Designing a minibinder against the FdxN element excision controlling factor protein

This site on the bacterial FdxN element excision controlling factor protein posed a problem of mixed chemistry. Aromatic and aliphatic side chains lay among acidic groups and exposed loop backbone, so a binder had to cover nonpolar surface without leaving buried polar atoms unpaired.

The target sequence was: MIKNNKMEKLERYRTCIKQLLTDYASLSPSDGEAETELVFDTDRDHYQVVYTGWKNRKPMYGCVLHLDIKGEKIWIQHDGTEIGIADELVKLGVPKSDIVLAFHEPLIRWYTGFAVG

The starting minibinder, 81 residues long, was: GPFESRTEAERRRIYTEEELREYQKVFDSFSDELRDVVLLPTDEALLAEFLKLKAKYEKAPYAYLLANDFEHIEENLRAHQ

This is the structural model for those sequences.
């Protein structure tokens, strides 16, 4: 029973991350200049949204979102969205104590209201 | 979904590698100054200096990418006054 709750939590977090990133990618520009790609490694719990394409005759490439699951917490390694993925996770029921703003150094994380690690 | 109400500008923002590097420079500058602020000896001084830092970086390039972070930190600091 306790092991099932842990597995259920982790699977719930995987589902939340995949859904949010899929939703974000579905609303990206469709003008044909750039493409938003989902890169999900569910075996190692690495989840990214990446831009690829061409704009003004230059190649476009960049990571918009990078989330990991480590230590039963969601680590936000990068968030290039204006709306902010951390708050979206909280709305889906992920407690702030299970979200790490990993783009901040550990000292600063103490002052964000989210987990340090 | 949670992104249905996003602004047209947000939906159309695609950053080049150069723009991402410029944002990283702004974020690093903010982070360096924030480190000094969180080391201040009183909660009152910390909050006062954070609000000055927030006002400074609200005028910086890419401020809209820092907005949520400003609000999370401010909310947390005020809750612990």

All structures and outcomes below were computed, and none was confirmed by experiment. Each variant was made from, and compared with, the current lead, meaning the best design up to that point.

Trial 1. F27I replaced a phenylalanine in binder helix 2 that rested against target F103 and H104. Predicted affinity was lower, and the starting design remained the current lead. Isoleucine found no steady contact, and binder F3 lost its contact with target L27. The smaller side chain may have left this patch less well covered in the starting design.

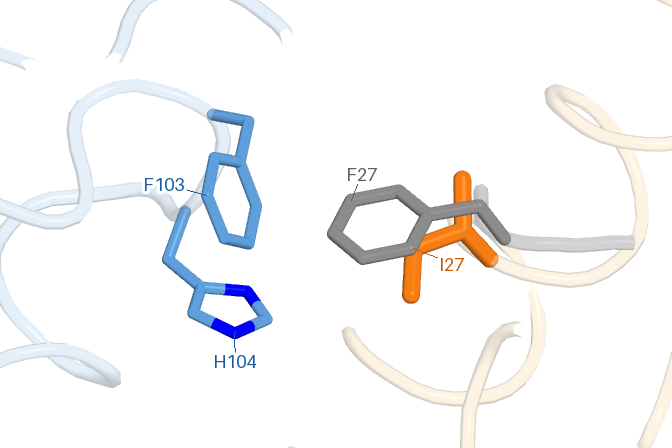
F27I is shown by target F103 and H104, with the old side chain gray, the new one orange and target residues blue. Throughout, dashed lines are the polar contacts of just the one model drawn; the text goes by what most predictions agree on, which may be fewer bonds.

Trial 2. T16S+I73V shortened two binder side chains: loop residue T16, which lay against target M60, and I73 in helix 4, which touched target T112. The pair gave lower predicted affinity and was dropped. V73 still reached T112, whereas S16 only grazed M60. Loss of the threonine methyl group was a plausible cause, but neither mutation was tested alone.

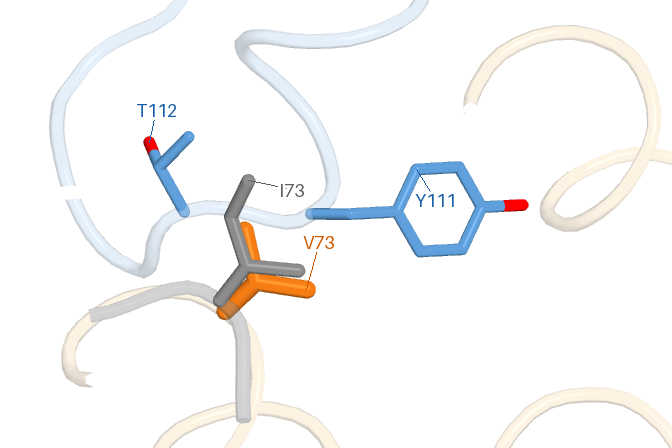
I73V is shown beside target Y111 and T112.

Trial 3. N68I+H72T altered two polar residues of binder helix 4. N68 had hydrogen-bonded to the backbone of target E82 and I83, while H72 had hydrogen-bonded to target D87 and lain against F114. Predicted affinity was far lower, and the variant was discarded. It could not be placed on the target with confidence, so its contacts were unknown. An isoleucine side chain cannot form hydrogen bonds and threonine has less reach than histidine, so either mutation, or both, may have removed an anchor.

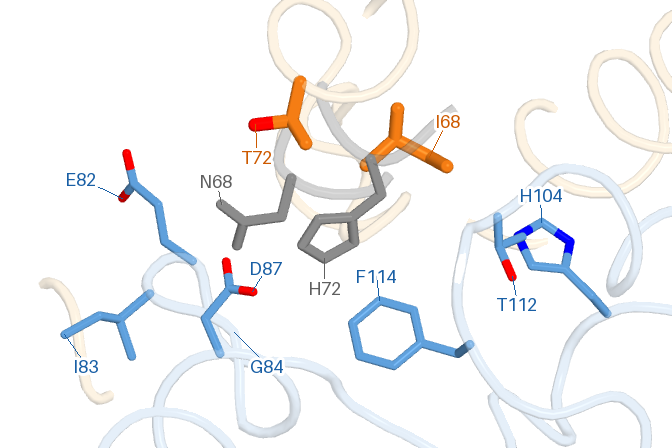
N68I+H72T is laid onto the earlier design's pose, near target E82, I83, D87 and F114.

Trial 4. S31T added a methyl group to a helix 2 serine that only brushed target E105 and I108. Predicted affinity was essentially unchanged, and serine stayed. T31 was just as marginal, skimming target H104 and I108. Binder F3 again lost target L27, which suggested that this loss alone had not decided trial 1.

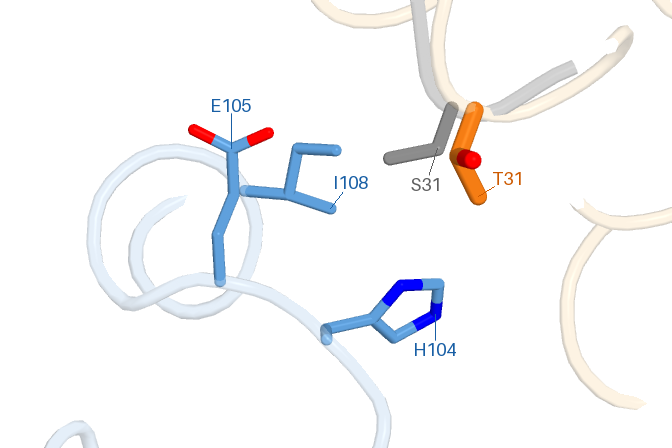
S31T appears with target H104, E105 and I108.

Trial 5. N76D placed an acid in helix 4, where asparagine had hydrogen-bonded to the backbone of target Y111 and lain along Y111, T112 and G113. With predicted affinity about the same, the mutation was not kept. D76 preserved the packing without the hydrogen bond, and binder E17 gained contact with target Y61. The bond appeared to be dispensable.

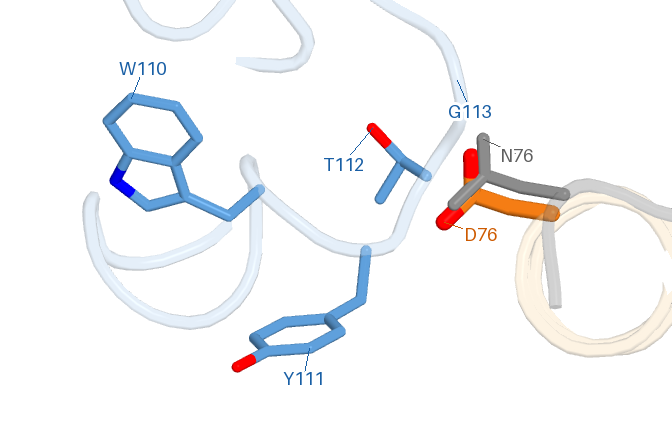
N76D is shown against target W110, Y111, T112 and G113.

Trial 6. H80R changed a histidine near the end of helix 4 that had no steady contact with the target. Predicted affinity was higher, and the variant became the current lead. R80 hydrogen-bonded to the backbone of target W110 and lay against Y111. Binder L77 also met Y111, while N76 lost its bond to that residue's backbone. Arginine's length probably let it cover the ring while delivering a hydrogen bond donor to the main chain.

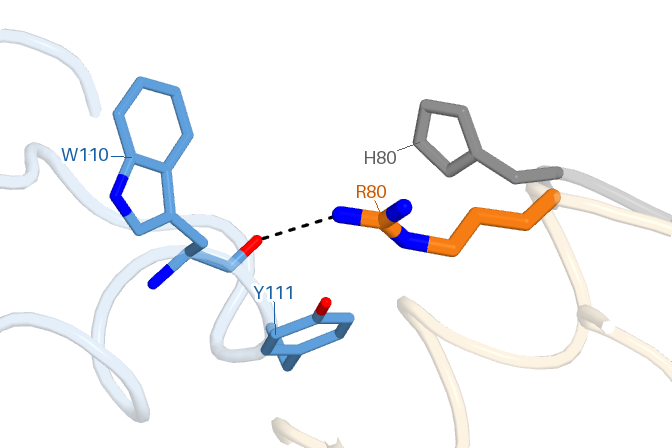
H80R is shown beside target W110 and Y111.

Trial 7. E17T+N76E changed binder E17 in helix 2, which grazed target P59 and Y61, and N76, which contacted target Y111, T112 and G113. Predicted affinity held level, and neither mutation was retained. T17 hydrogen-bonded to the backbone of P59 and Y61, but E76 kept only Y111. Binder D69 and L77 lost packing, and binder E71 came near the like charge of target D87. Gains and losses may have cancelled.

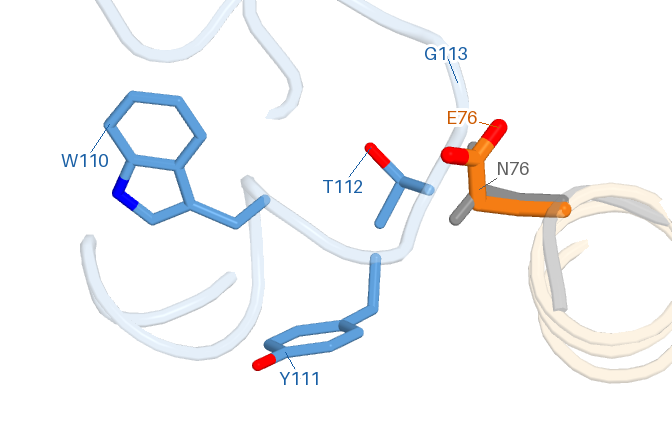
N76E appears with target W110, Y111, T112 and G113.

Trial 8. R80F put an aromatic ring in place of the arginine that bonded to the target W110 backbone and covered Y111. The result was lower predicted affinity, so R80 stayed. F80 still touched Y111 but could not donate a side-chain hydrogen bond, and the return of binder N76's bond to Y111 did not compensate. Nonpolar contact alone apparently could not replace arginine's polar, charged tip.

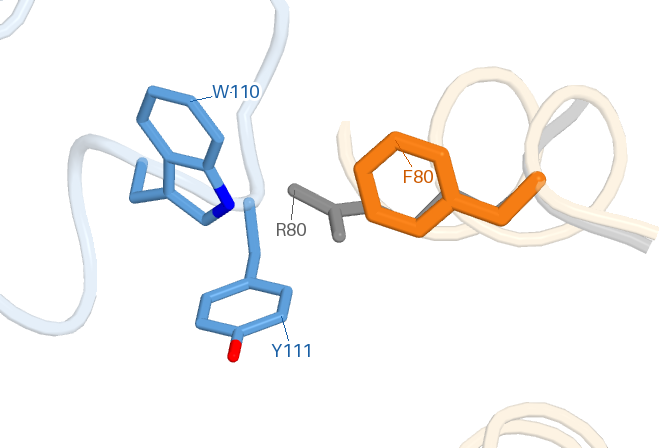
R80F is drawn with target W110 and Y111.

Trial 9. R13H replaced a binder loop arginine that formed a salt bridge with target E82. Predicted affinity hardly moved, and the current lead stood. H13 had no lasting contact, so the bridge seemed to contribute little, as is common for ion pairs that compete with water.

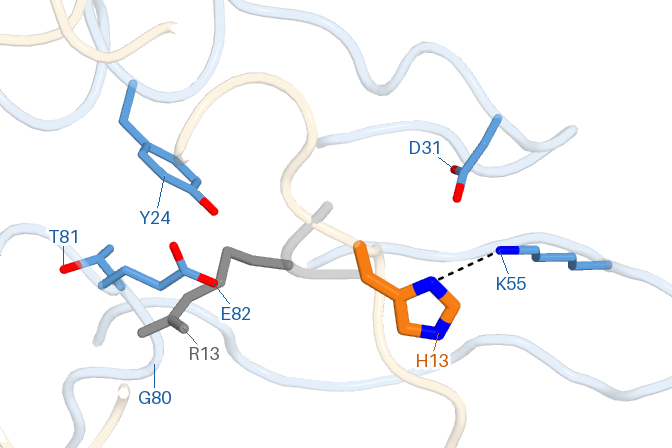
R13H is shown among target residues including Y24, T81 and E82.

Trial 10. R13N+H72E changed that same arginine together with the histidine that bonded to target D87 and touched F114. This variant had lower predicted affinity and was set aside. N13 hydrogen-bonded to target E82. E72 kept F114 and paired with target K96, but sat close to the negative D87, while binder N68 and R80 lost their bonds to the backbone of target E82 and W110. Since position 13 had tolerated histidine, repulsion at position 72 was the likelier cause, although it was not isolated.

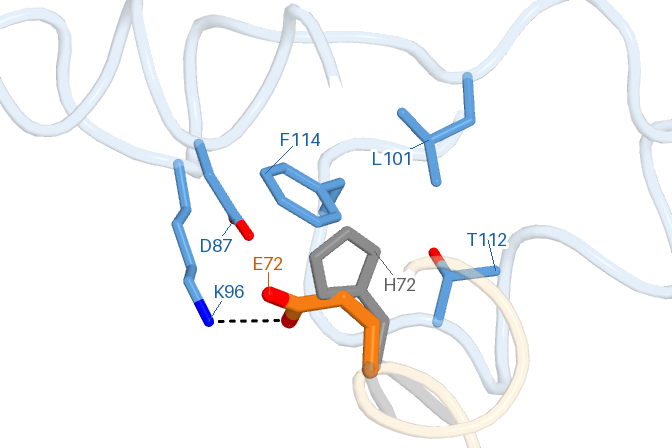
H72E is shown with target residues including D87, K96 and F114.

Trial 11. R6S shortened a binder loop arginine that touched target I83, paired with E88 and lay near the positive K91. No appreciable change in predicted affinity followed, and R6 was retained. Serine made no steady contact, while binder R12 picked up target Y24. The arginine's attractive and repulsive contacts may have roughly balanced.

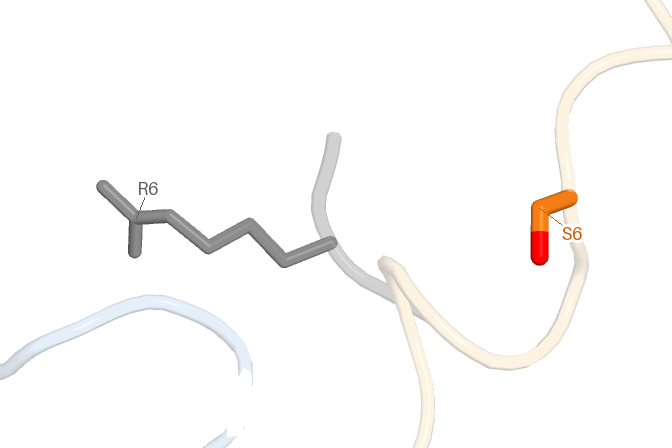
R6S is shown with the old binder laid onto the new pose and no target residue close enough to draw.

Trial 12. L46R+E71R introduced arginines at L46 in helix 3, which rested on target Y111, and at E71 in helix 4, which had no steady partner. Predicted affinity came out higher, and both mutations joined H80R in the current lead. R46 kept the contact with Y111 and added a hydrogen bond to it, while R71 formed a salt bridge with target D87. Binder D69 and L77 lost packing against target H104 and Y111, respectively. Either new polar interaction could have supplied the gain.

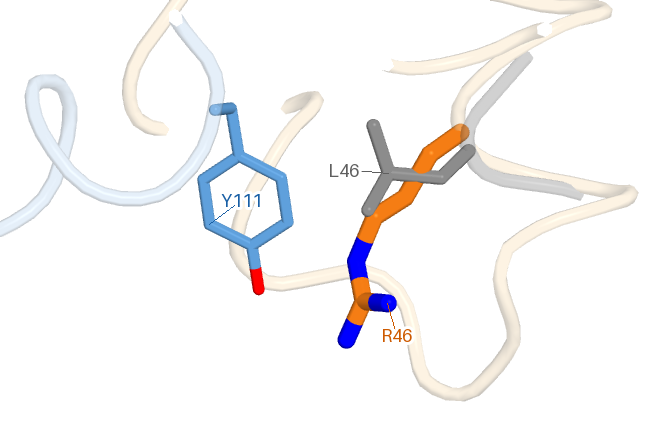
L46R is shown next to target Y111.

Trial 13. N76S trimmed the binder asparagine that now touched target Y111 and T112. Predicted affinity was similar, so the mutation was not carried forward. S76 kept both contacts and bonded to the Y111 backbone, and binder L77 regained Y111, but R80 lost its bond to target W110. One hydrogen bond seemed to have been traded for another.

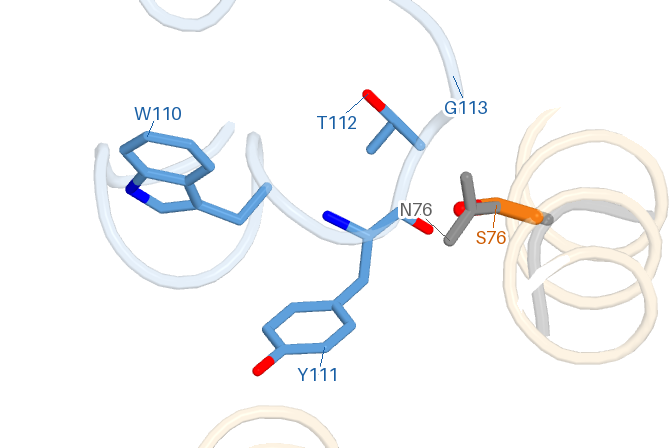
N76S is drawn beside target W110, Y111, T112 and G113.

Trial 14. L65V shortened a helix 4 leucine that lay against target E82. This left predicted affinity about where it was, and leucine stayed. V65 only skimmed target D79, G80 and T81. Binder R13 lost its salt bridge to target E82, and binder Y15 lost hydrogen bonds to target Y51 and E82. The contacts did not explain why these losses cost so little.

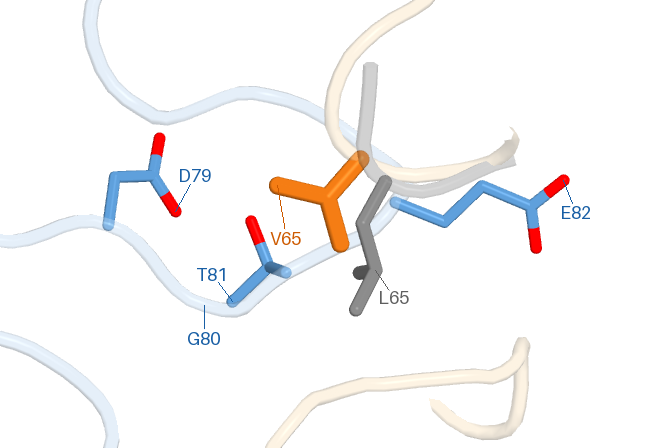
L65V appears with target D79, G80, T81 and E82.

Trial 15. E17P placed proline at the start of binder helix 2, where glutamate had contacted target P59 and Y61. Higher predicted affinity made this variant the current lead. P17 nestled against target Y51, M60, Y61 and G62. Contacts earlier in the chain also shifted: binder R6 paired with target E82, binder R13 and I14 engaged target Y24, and binder P2 and F3 lost contacts. The nonpolar ring probably suited this patch of tyrosine and methionine, and proline's restricted backbone, well tolerated at the start of a helix, may have helped.

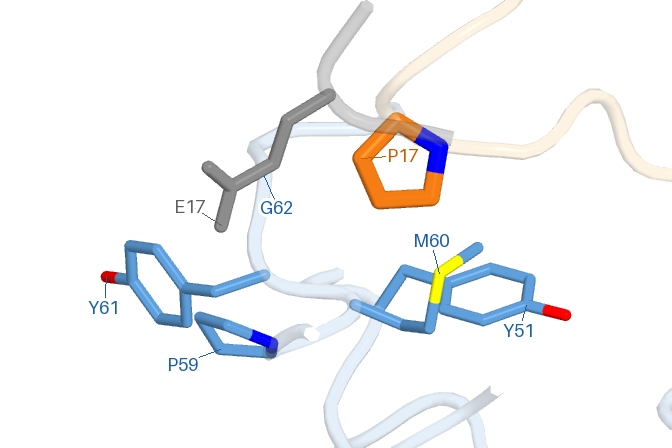
E17P is shown with target Y51, P59, M60, Y61 and G62.

Trial 16. F27S removed the binder ring that lay against target F103 and H104. Predicted affinity was about equal to that of the current lead, which kept F27. Serine had no steady contact, just like isoleucine in trial 1, so lost packing alone could not explain both outcomes. The mutations accepted in between may have made this patch less important, but that was not tested directly.

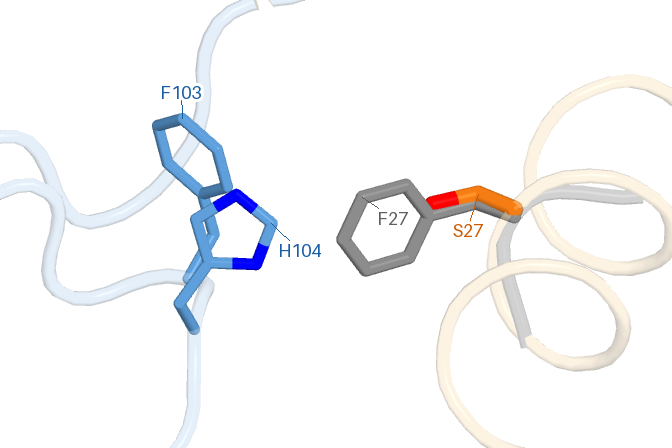
F27S is drawn by target F103 and H104.

Trial 17. R12Y+S31V changed R12 in binder helix 1, which touched target L27, and S31, which brushed target E105 and I108. The pair made no clear difference to predicted affinity and was not adopted. Y12 spread over target Y24, L27 and I83, V31 remained marginal, and binder D69 regained packing on target H104. The added contacts brought no gain, for reasons the structure did not reveal.

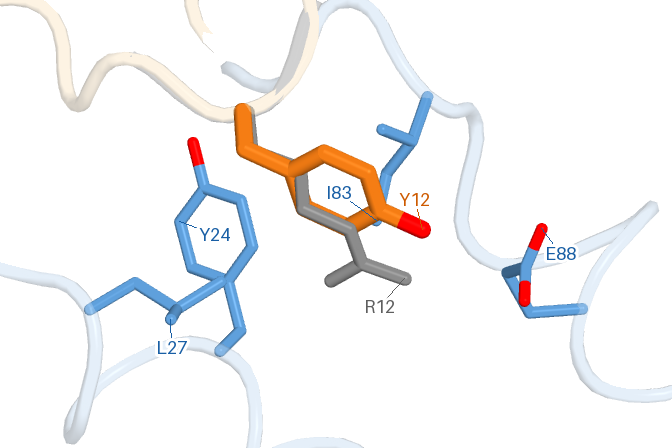
R12Y is shown with target Y24, L27, I83 and E88.

The best design was the one from trial 15, carrying E17P+L46R+E71R+H80R. Its predicted affinity was far higher than that of the starting design, and its interface was modelled with confidence.

Its sequence was: GPFESRTEAERRRIYTPEELREYQKVFDSFSDELRDVVLLPTDEARLAEFLKLKAKYEKAPYAYLLANDFRHIEENLRARQ

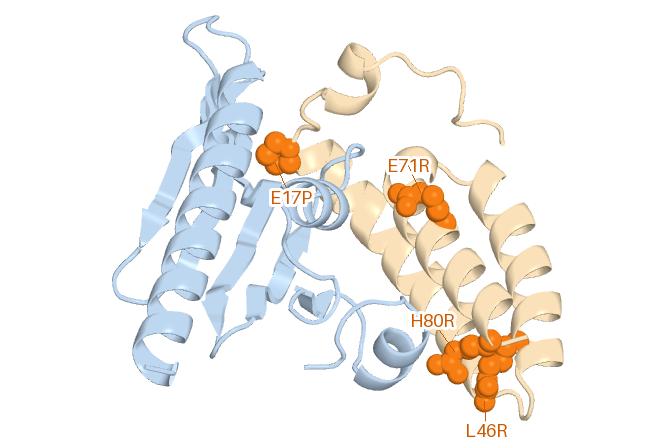
The whole final complex is shown with the target pale blue, the binder pale orange and the side chains that differ from the start as orange spheres.

The predictions favored a binder whose helix 4 supplied polar partners for the target's backbone and acidic groups. Binder N68 bonded to the backbone of target E82, while H72 and R71 met target D87. Around target Y111, they favored long side chains able both to pack and to donate hydrogen bonds: arginine at binder position 80, and possibly at 46, whose contribution was never separated from that of R71. At the nonpolar patch of target Y51, M60 and Y61, they favored proline at binder position 17, with threonine tentatively preferred at 16.

Binder positions 6, 12, 13, 31, 65 and 76 tolerated substitutions, while position 27 gave mixed results and was safest as phenylalanine. The changes to avoid, according to the predictions, were replacing N68 and H72 together with residues ill suited to their hydrogen bonds, putting a purely nonpolar ring at position 80 and, probably, placing an acid at position 72 beside target D87.